Nanobody design against a bacterial DUF2442 domain-containing protein

Target sequence: MAAAERRHTRAIAWDHTGDGVVPYRATIDGRVHEIRINDFPAEPLYTLLVDGEEVEDLDDWPVAWTRPATPQALLDKLANAKRT

Starting nanobody (VHH), numbered sequentially along the chain: QVQLQESGGGLVQAGGSLRLSCAASGRTFSINAIGWFRKAPGKEREFVAAIRLINGKLYYADSVKGRFAFSRDNAKNTVYLQMNSLKPEDTAVYYCVALVKYIIGNSGKFHIAYWGQGTQVTVSS

Predicted starting complex, target first:
């Protein structure tokens, strides 16, 4: 809880990975942080991973975190995508 | 690309009812799940209810089970949340969300969440 509260209040500008399921990454204090978009609603919407390990599930982004714009290359791929 | 438009929010007294609507447009056949989250002042957004479209399974947060009912109208690409026995703690902005899952050849899976702008529900005591 205390670590999550510190993480949630820290200003973090996330980068886009180009990956479709784990689209967000930031390196914080030398550790790789990633956000995965899960198979909602069977799973919570987001999971935070730190160095590949699941550390918390999230329904919302903390206000201190900034999401990157979706890269045009990914938007182009999605324009031609089929549904699953 | 999916666009979502909520409606049906408002002010209601405790014990009352409201029905929220979420109309989806765009590539709606790509939607794998659609549902509702809510954000109360000073709190993070929380899950309320959703449907997994492939199998029709409904999911509800424990706090709303038995009081809220999810339904859909496929002809209009619209889902509804019937909210009964409303309590002051149900006061929040309610957001519609759609999860779209794609597979792009050998490029892999993509999960995209699309959100509406929200509709305010206020339950007075």
């Amino acid at each position: 809880m205390a670590a999550a509260e510190r993480r949630h209040t820290r200003a973090i500008a996330w980068d886009h990975t180009g990956d479709g399921v784990v689209p967000y990454r930031a390196t914080i204090d030398g550790r790789v942080h990633e956000i995965r978009i899960n198979d909602f609603p069977a799973e919570p919407l987001y999971t935070l991973l730190v160095d590949g390990e699941e550390v918390e599930d999230l329904d919302d982004w903390p206000v201190a975190w900034t999401r990157p714009a979706t890269p045009q290359a990914l938007l182009d791929k999605l324009a031609n995508a089929k549904r699953t | 690309q999916v666009q979502l438009q909520e409606s049906g929010g408002g002010l209601v007294q405790a014990g009352g009812s409201l029905r929220l609507s979420c109309a989806a447009s765009g590539r709606t056949f790509s939607i794998n799940a659609i549902g509702w989250f809510r954000k109360a002042p000073g709190k993070e957004r929380e899950f309320v209810a959703a449907i997994r479209l492939i199998n029709g399974k409904l999911y509800y947060a424990d706090s709303v089970k038995g009081r809220f009912a999810f339904s859909r109208d496929n002809a209009k690409n619209t889902v509804y949340l019937q909210m009964n026995s409303l309590k002051p703690e149900d006061t929040a902005v309610y957001y519609c969300v759609a999860l779209v899952k794609y597979i792009i050849g050998n490029s892999g899976k993509f999960h995209i969440a699309y959100w509406g702008q929200g509709t305010q529900v206020t339950v007075s005591s």

All structures and binding effects described here are computed predictions, not measurements.

Trial 1. The nanobody takes glycine in place of Arg52 in CDR2 and arginine in place of Tyr102 in CDR3. The pair is expected to reduce affinity, and the parent sequence stays. In the parent, Arg52 forms a salt bridge with target Asp39 and rests against Pro41, while Tyr102 covers target Leu78 and Ala81. The variant has no reliable binding pose, but plausibly glycine forfeits the charge pair and arginine suits the nonpolar patch poorly.

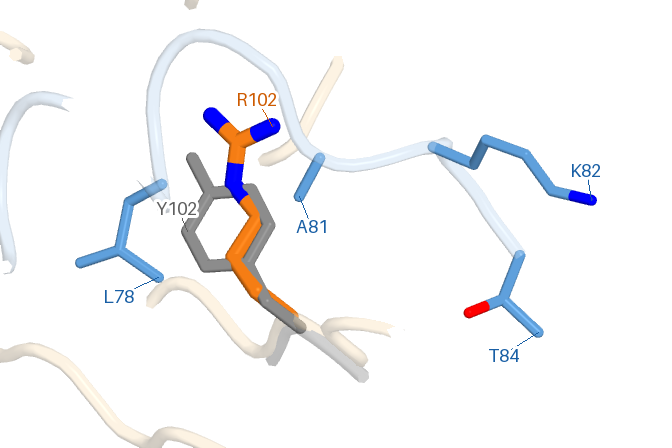
Arginine in place of Tyr102 near target Leu78 and Ala81, with the old side chain gray, the new one orange and target residues blue. Only one of the repeated predictions is pictured each time, with dashes for its possible hydrogen bonds; the discussion ignores those that don't recur across predictions.

Trial 2. With glutamine in place of Phe29 in CDR1 and valine in place of Leu99 in CDR3, affinity is expected to fall, so neither is kept. Phe29 lies against target Arg83, and Leu99 against target Asp39 and Phe40. The variant's placement is uncertain. The shorter valine may fall short of Phe40, though losing the ring at position 29 could matter as much.

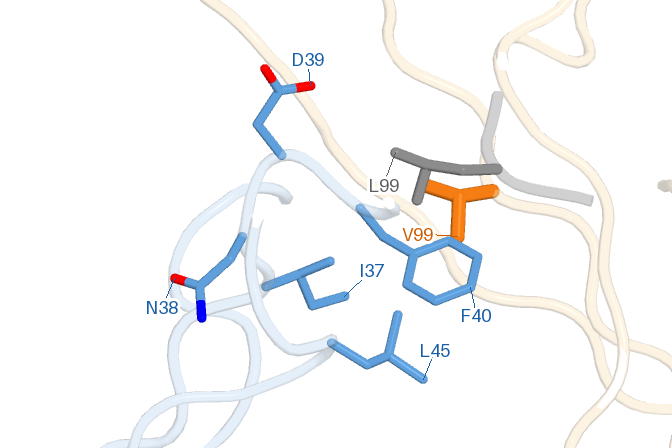
Valine in place of Leu99, beside target Asp39, Phe40 and Leu45.

Trial 3. Glutamine goes in place of Ala33 in CDR1, with serine in place of Lys109 and glutamine in place of His111 in CDR3. These mutations are expected to reduce affinity sharply and are dropped. Ala33 sits against target Phe40 and Pro41, where glutamine may be too large. Lys109 only grazes the target, but His111 hydrogen-bonds to the backbones of target Gly20 and Ile37 and contacts Val21. Without a dependable pose, the cause remains open.

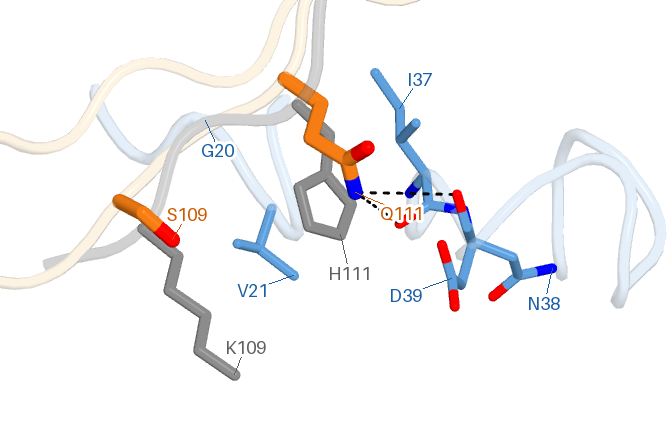
Glutamine in place of His111 and serine in place of Lys109, near target Gly20, Val21 and Ile37.

Trial 4. Asparagine in place of Phe29, together with glutamate in place of Leu99, is expected to reduce affinity, and the parent sequence stands. No clear pose emerges. Glutamate would put a negative charge beside target Asp39 and the Phe40 ring, a likely mismatch, while asparagine offers target Arg83 less surface than phenylalanine does.

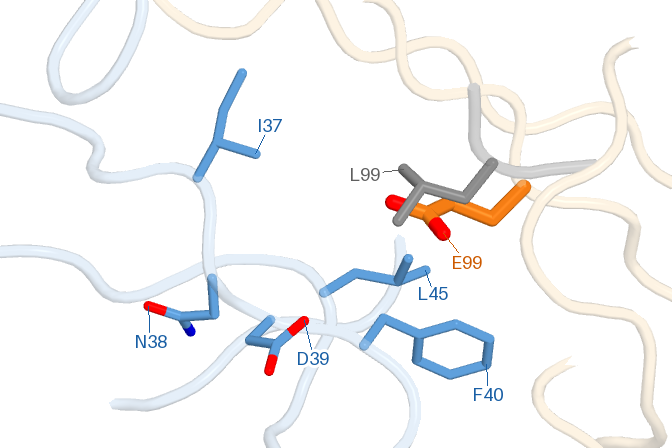
Glutamate in place of Leu99, with target Asp39 and Phe40 among the neighbors.

Trial 5. CDR3 receives leucine in place of Ile103, leucine in place of Ile104 and alanine in place of Phe110. The combination is expected to enhance affinity and becomes the parent sequence. Position 103 still only skims the target's C-terminal tail. Leu104 keeps target Lys77 and Leu78 but lets go of Ala81, and Ala110 keeps target Gly20 while giving up the helix residues Leu74 and Leu78. The interface loses contacts, so they do not explain the gain.

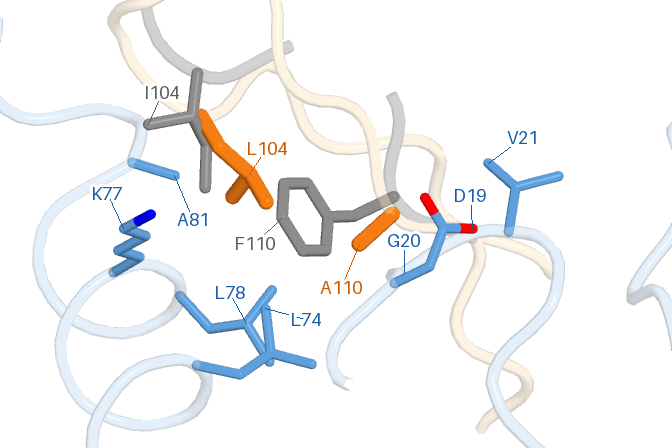
Alanine in place of Phe110 and leucine in place of Ile104, near target Gly20, Leu74, Lys77 and Leu78.

Trial 6. Threonine in place of Arg52, methionine in place of Leu104 and aspartate in place of Ala110 are together expected to reduce affinity greatly. None is retained, and the variant cannot be placed with confidence. Threonine cannot reproduce the salt bridge to target Asp39, and aspartate brings charge to a nonpolar contact with target Gly20. Either may be costly, as may a more flexible methionine against target Lys77 and Leu78.

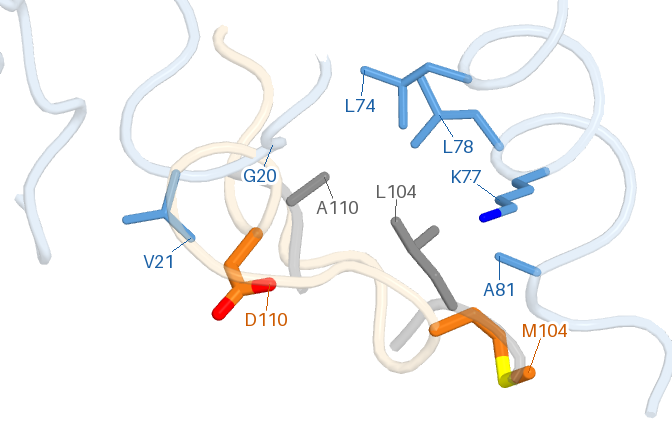
Methionine in place of Leu104 and aspartate in place of Ala110, laid onto the parent's pose near target Gly20, Lys77 and Leu78.

Trial 7. The mutations are isoleucine in place of Tyr102 and arginine in place of Lys109. They are expected to reduce affinity substantially, leaving the parent sequence unchanged. The variant has no trustworthy pose. Since Lys109 merely brushes target Gly20 and Val21, and arginine preserves its charge, the likelier cause is removing the tyrosine ring from target Leu78 and Ala81.

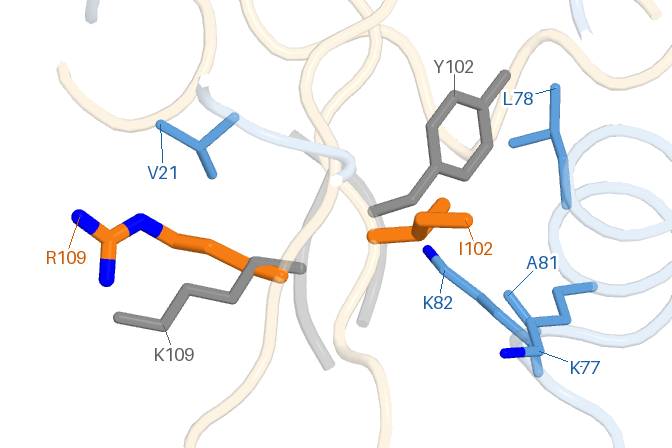
Isoleucine in place of Tyr102 and arginine in place of Lys109, with target Val21, Leu78 and Ala81.

Trial 8. Tyrosine in place of Asn32 in CDR1, with isoleucine in place of Ala113 in CDR3, is expected to enhance affinity, and both carry forward. Ala113 hardly reaches target Leu45, whereas isoleucine meets both Leu45 and the strand residue Ile37, apparently filling a hydrophobic gap. Tyr32 makes light contact with target Thr84, where asparagine had no steady partner. Elsewhere, nanobody Phe29 and Leu103 gain contacts with target Arg83, and framework Phe47 trades a backbone hydrogen bond to target Asp59 for contact with Pro41.

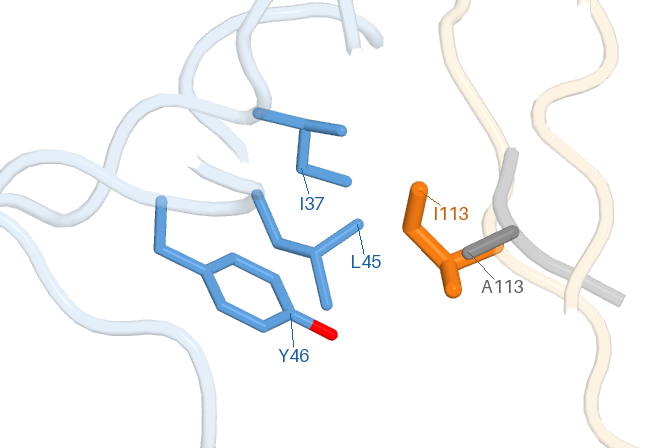
Isoleucine in place of Ala113, beside target Ile37, Leu45 and Tyr46.

Trial 9. With serine in place of Ala33 and lysine in place of His111, the nanobody is expected to gain affinity, and this variant becomes the parent sequence. Serine stays against target Phe40 and adds a hydrogen bond to its backbone. Lysine preserves the histidine's contacts with target Gly20, Val21 and Ile37 and adds a salt bridge to Asp39. Nanobody Tyr32 also settles against Asp39, while Arg52 loses both Asp39 and Pro41. Either new polar bond could underlie the gain.

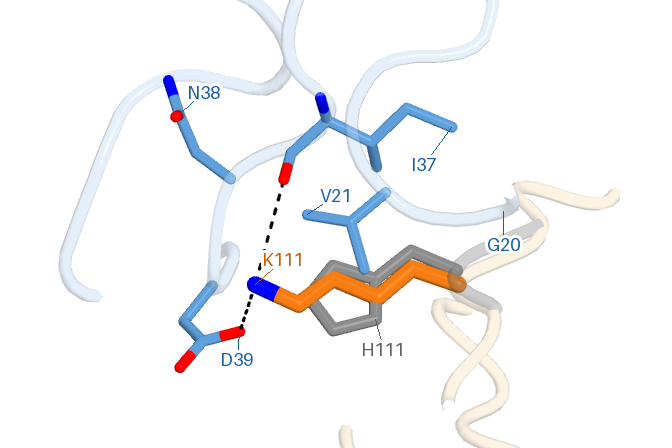
Lysine in place of His111, among target Gly20, Val21, Ile37 and Asp39.

Trial 10. This variant has leucine in place of Phe29, serine in place of Ala50 in CDR2 and phenylalanine in place of Ala110. It is expected to reduce affinity and is set aside. Leu29 loses target Arg83, while Ser50 touches target Phe40 and Pro41 as alanine does. Phe110 regains target Leu74 and Leu78, but nanobody Ile112 loses Leu78 and Tyr102 loses Ala81. The large ring may displace its neighbors, which would fit trial 5, although it is not tested alone.

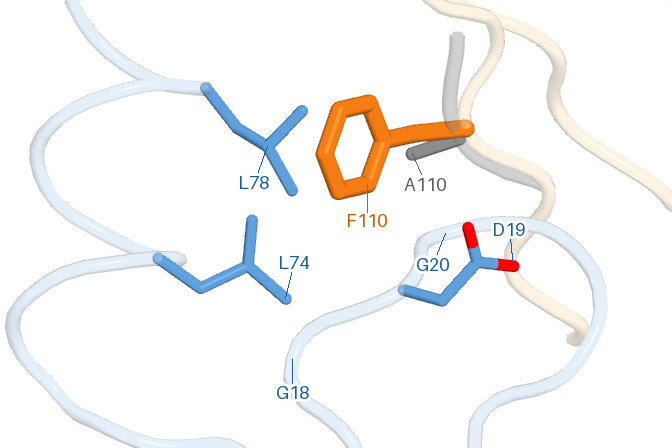
Phenylalanine in place of Ala110, near target Gly20, Leu74 and Leu78.

Trial 11. Isoleucine in place of Lys109 and phenylalanine in place of Ile112, both in CDR3, are expected to enhance affinity and join the parent sequence. Ile109 makes a hydrophobic contact with target Val21, which lysine only grazed. Phe112 keeps target Leu78 and extends to Thr70. This added coverage seems to outweigh nanobody Leu104 leaving Leu78 and Ala110 leaving Gly20.

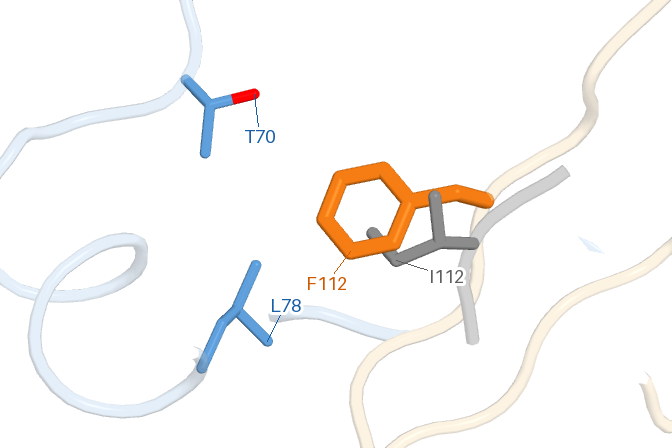
Phenylalanine in place of Ile112, with target Thr70 and Leu78.

Trial 12. The nanobody takes threonine in place of Ala50, alanine in place of Val97 in CDR3 and leucine in place of Tyr102. A large reduction in affinity is expected, and all are discarded. Thr50 and Leu102 keep their predecessors' partners, and nanobody Lys101 lies closer against target Asp39. However, Ala97 scarcely reaches target Phe40, and nanobody Ser33 and Phe47 no longer press against that residue. A loosened pocket around Phe40 is a plausible cause, though the lost tyrosine ring may contribute.

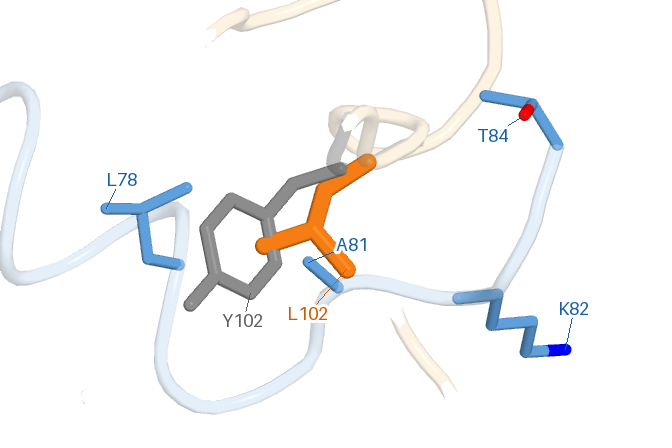
Leucine in place of Tyr102, near target Leu78 and Ala81.

Trial 13. Tyrosine in place of Ser30 in CDR1 is expected to enhance affinity and is carried forward. Serine has no lasting contact with the target. Tyrosine lies along target Ala81, Lys82 and Arg83 and hydrogen-bonds to the Ala81 backbone, while nanobody Leu103 picks up contact with Arg83. As the only mutation, it accounts for the gain, probably by giving the target's tail a broad surface to rest on.

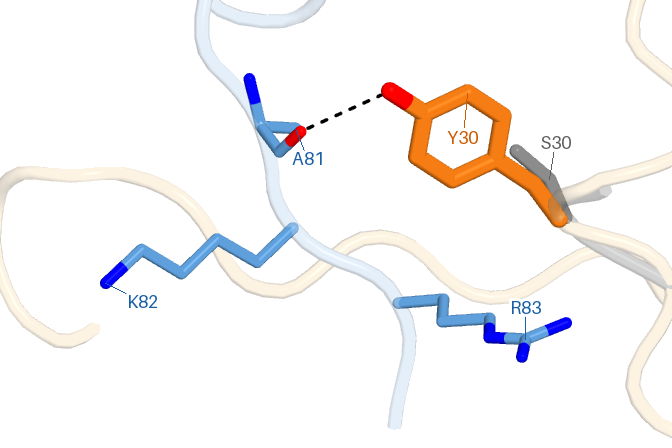
Tyrosine in place of Ser30, alongside target Ala81, Lys82 and Arg83.

Trial 14. Arginine in place of Gly35 in CDR1, paired with alanine in place of Leu103, is expected to reduce affinity severely, so the parent sequence is kept. Glycine only just touches target Phe40, whereas arginine hydrogen-bonds to the backbones of Phe40, Pro41 and Glu43 and contacts Leu45. Yet nanobody Ser33 loses its hydrogen bond to Phe40, Phe37 loses Phe40 and Phe47 loses Pro41, suggesting that arginine crowds the pocket. Ala103 keeps the backbone hydrogen bond to target Lys82 but gives up Arg83.

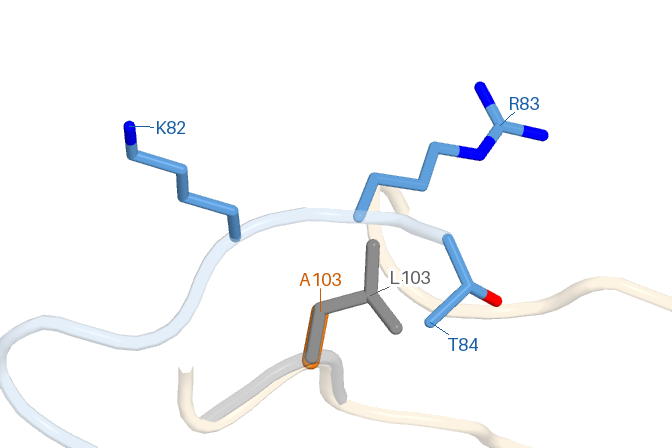
Alanine in place of Leu103, beside target Lys82, Arg83 and Thr84.

Trial 15. With phenylalanine in place of Tyr30 and proline in place of Val97, affinity is expected to stay about the same, and the parent sequence remains. Phe30 covers the same tail residues without the hydrogen bond to target Ala81, hinting that the ring matters more than the hydroxyl. Pro97 loses target Phe40 and Leu45, and nanobody Phe47 loses Pro41, while Ser107 gains target Lys77. The contacts do not show why these losses are tolerated.

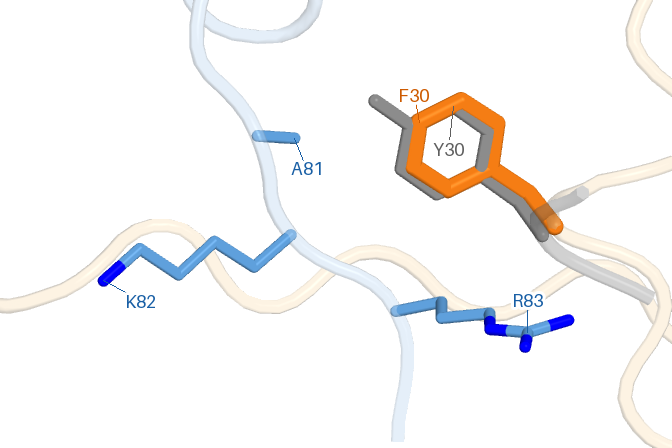
Phenylalanine in place of Tyr30, with target Ala81, Lys82 and Arg83.

Trial 16. Glutamine in place of Phe29 and leucine in place of Ala50 are expected to reduce affinity, and neither is adopted. Gln29 still lies against target Arg83 and forms a backbone hydrogen bond with it. Leu50 keeps target Phe40 but loses Pro41, as nanobody Ser33 separates from Phe40 and Phe47 from Pro41. Leucine is probably too bulky here, though the lost ring at position 29 may also count.

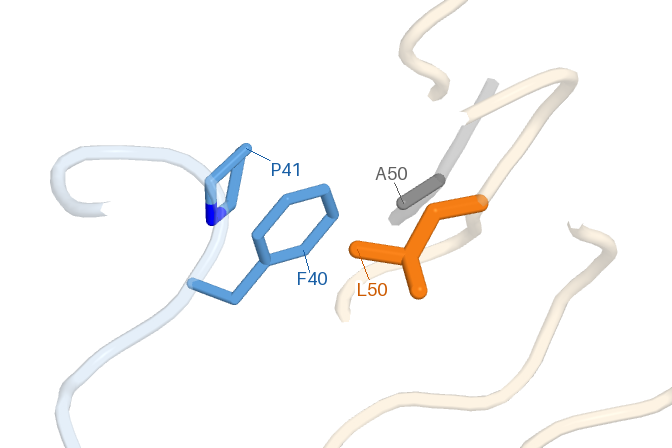
Leucine in place of Ala50, next to target Phe40 and Pro41.

The best design is the parent sequence from trial 13, which combines the mutations of trials 5, 8, 9, 11 and 13. Its modelled interface is confident, and its expected affinity is far higher than the starting nanobody's.

Final sequence: QVQLQESGGGLVQAGGSLRLSCAASGRTFYIYSIGWFRKAPGKEREFVAAIRLINGKLYYADSVKGRFAFSRDNAKNTVYLQMNSLKPEDTAVYYCVALVKYLLGNSGIAKFIYWGQGTQVTVSS

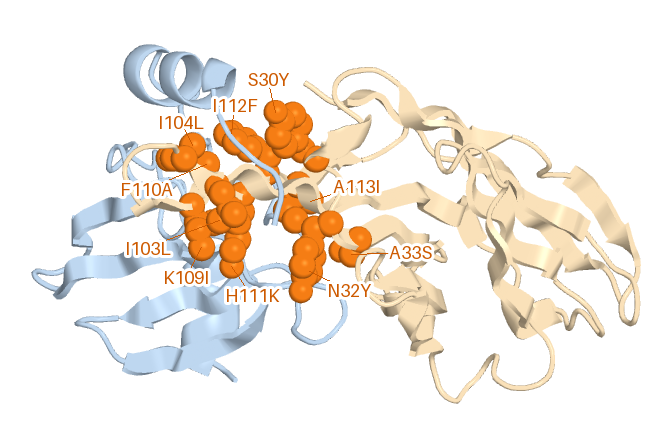
The whole final complex, with the target pale blue, the nanobody pale orange and side chains that differ from the start as orange spheres.

The predictions favor a close-fitting, mostly hydrophobic pocket for target Phe40, Pro41 and Leu45. Nanobody Phe37, Phe47, Tyr59, Leu99 and Trp115 supply its larger side chains, with small residues at positions 33, 35 and 50. They also favor positive charge facing the target's acids: Lys101 and Lys111 at Asp39, and framework Arg45 at Asp60.

Around this core, the favored nanobody has isoleucine at 109 for target Val21, isoleucine at 113 for target Ile37, Leu45 and Tyr46, and aromatic rings at 102 and 112 for target Leu78. Rings at 29 and 30, together with Leu103, hold the target's tail.

The predictions disfavor bulk at nanobody positions 33, 35 and 50, acids at 99 or 110, and removal of the rings at 29 or 102, and they lean toward alanine over phenylalanine at 110. These cautions all come from combined mutations, so each is an inference. New contacts tend to help when the existing fit around target Phe40 survives.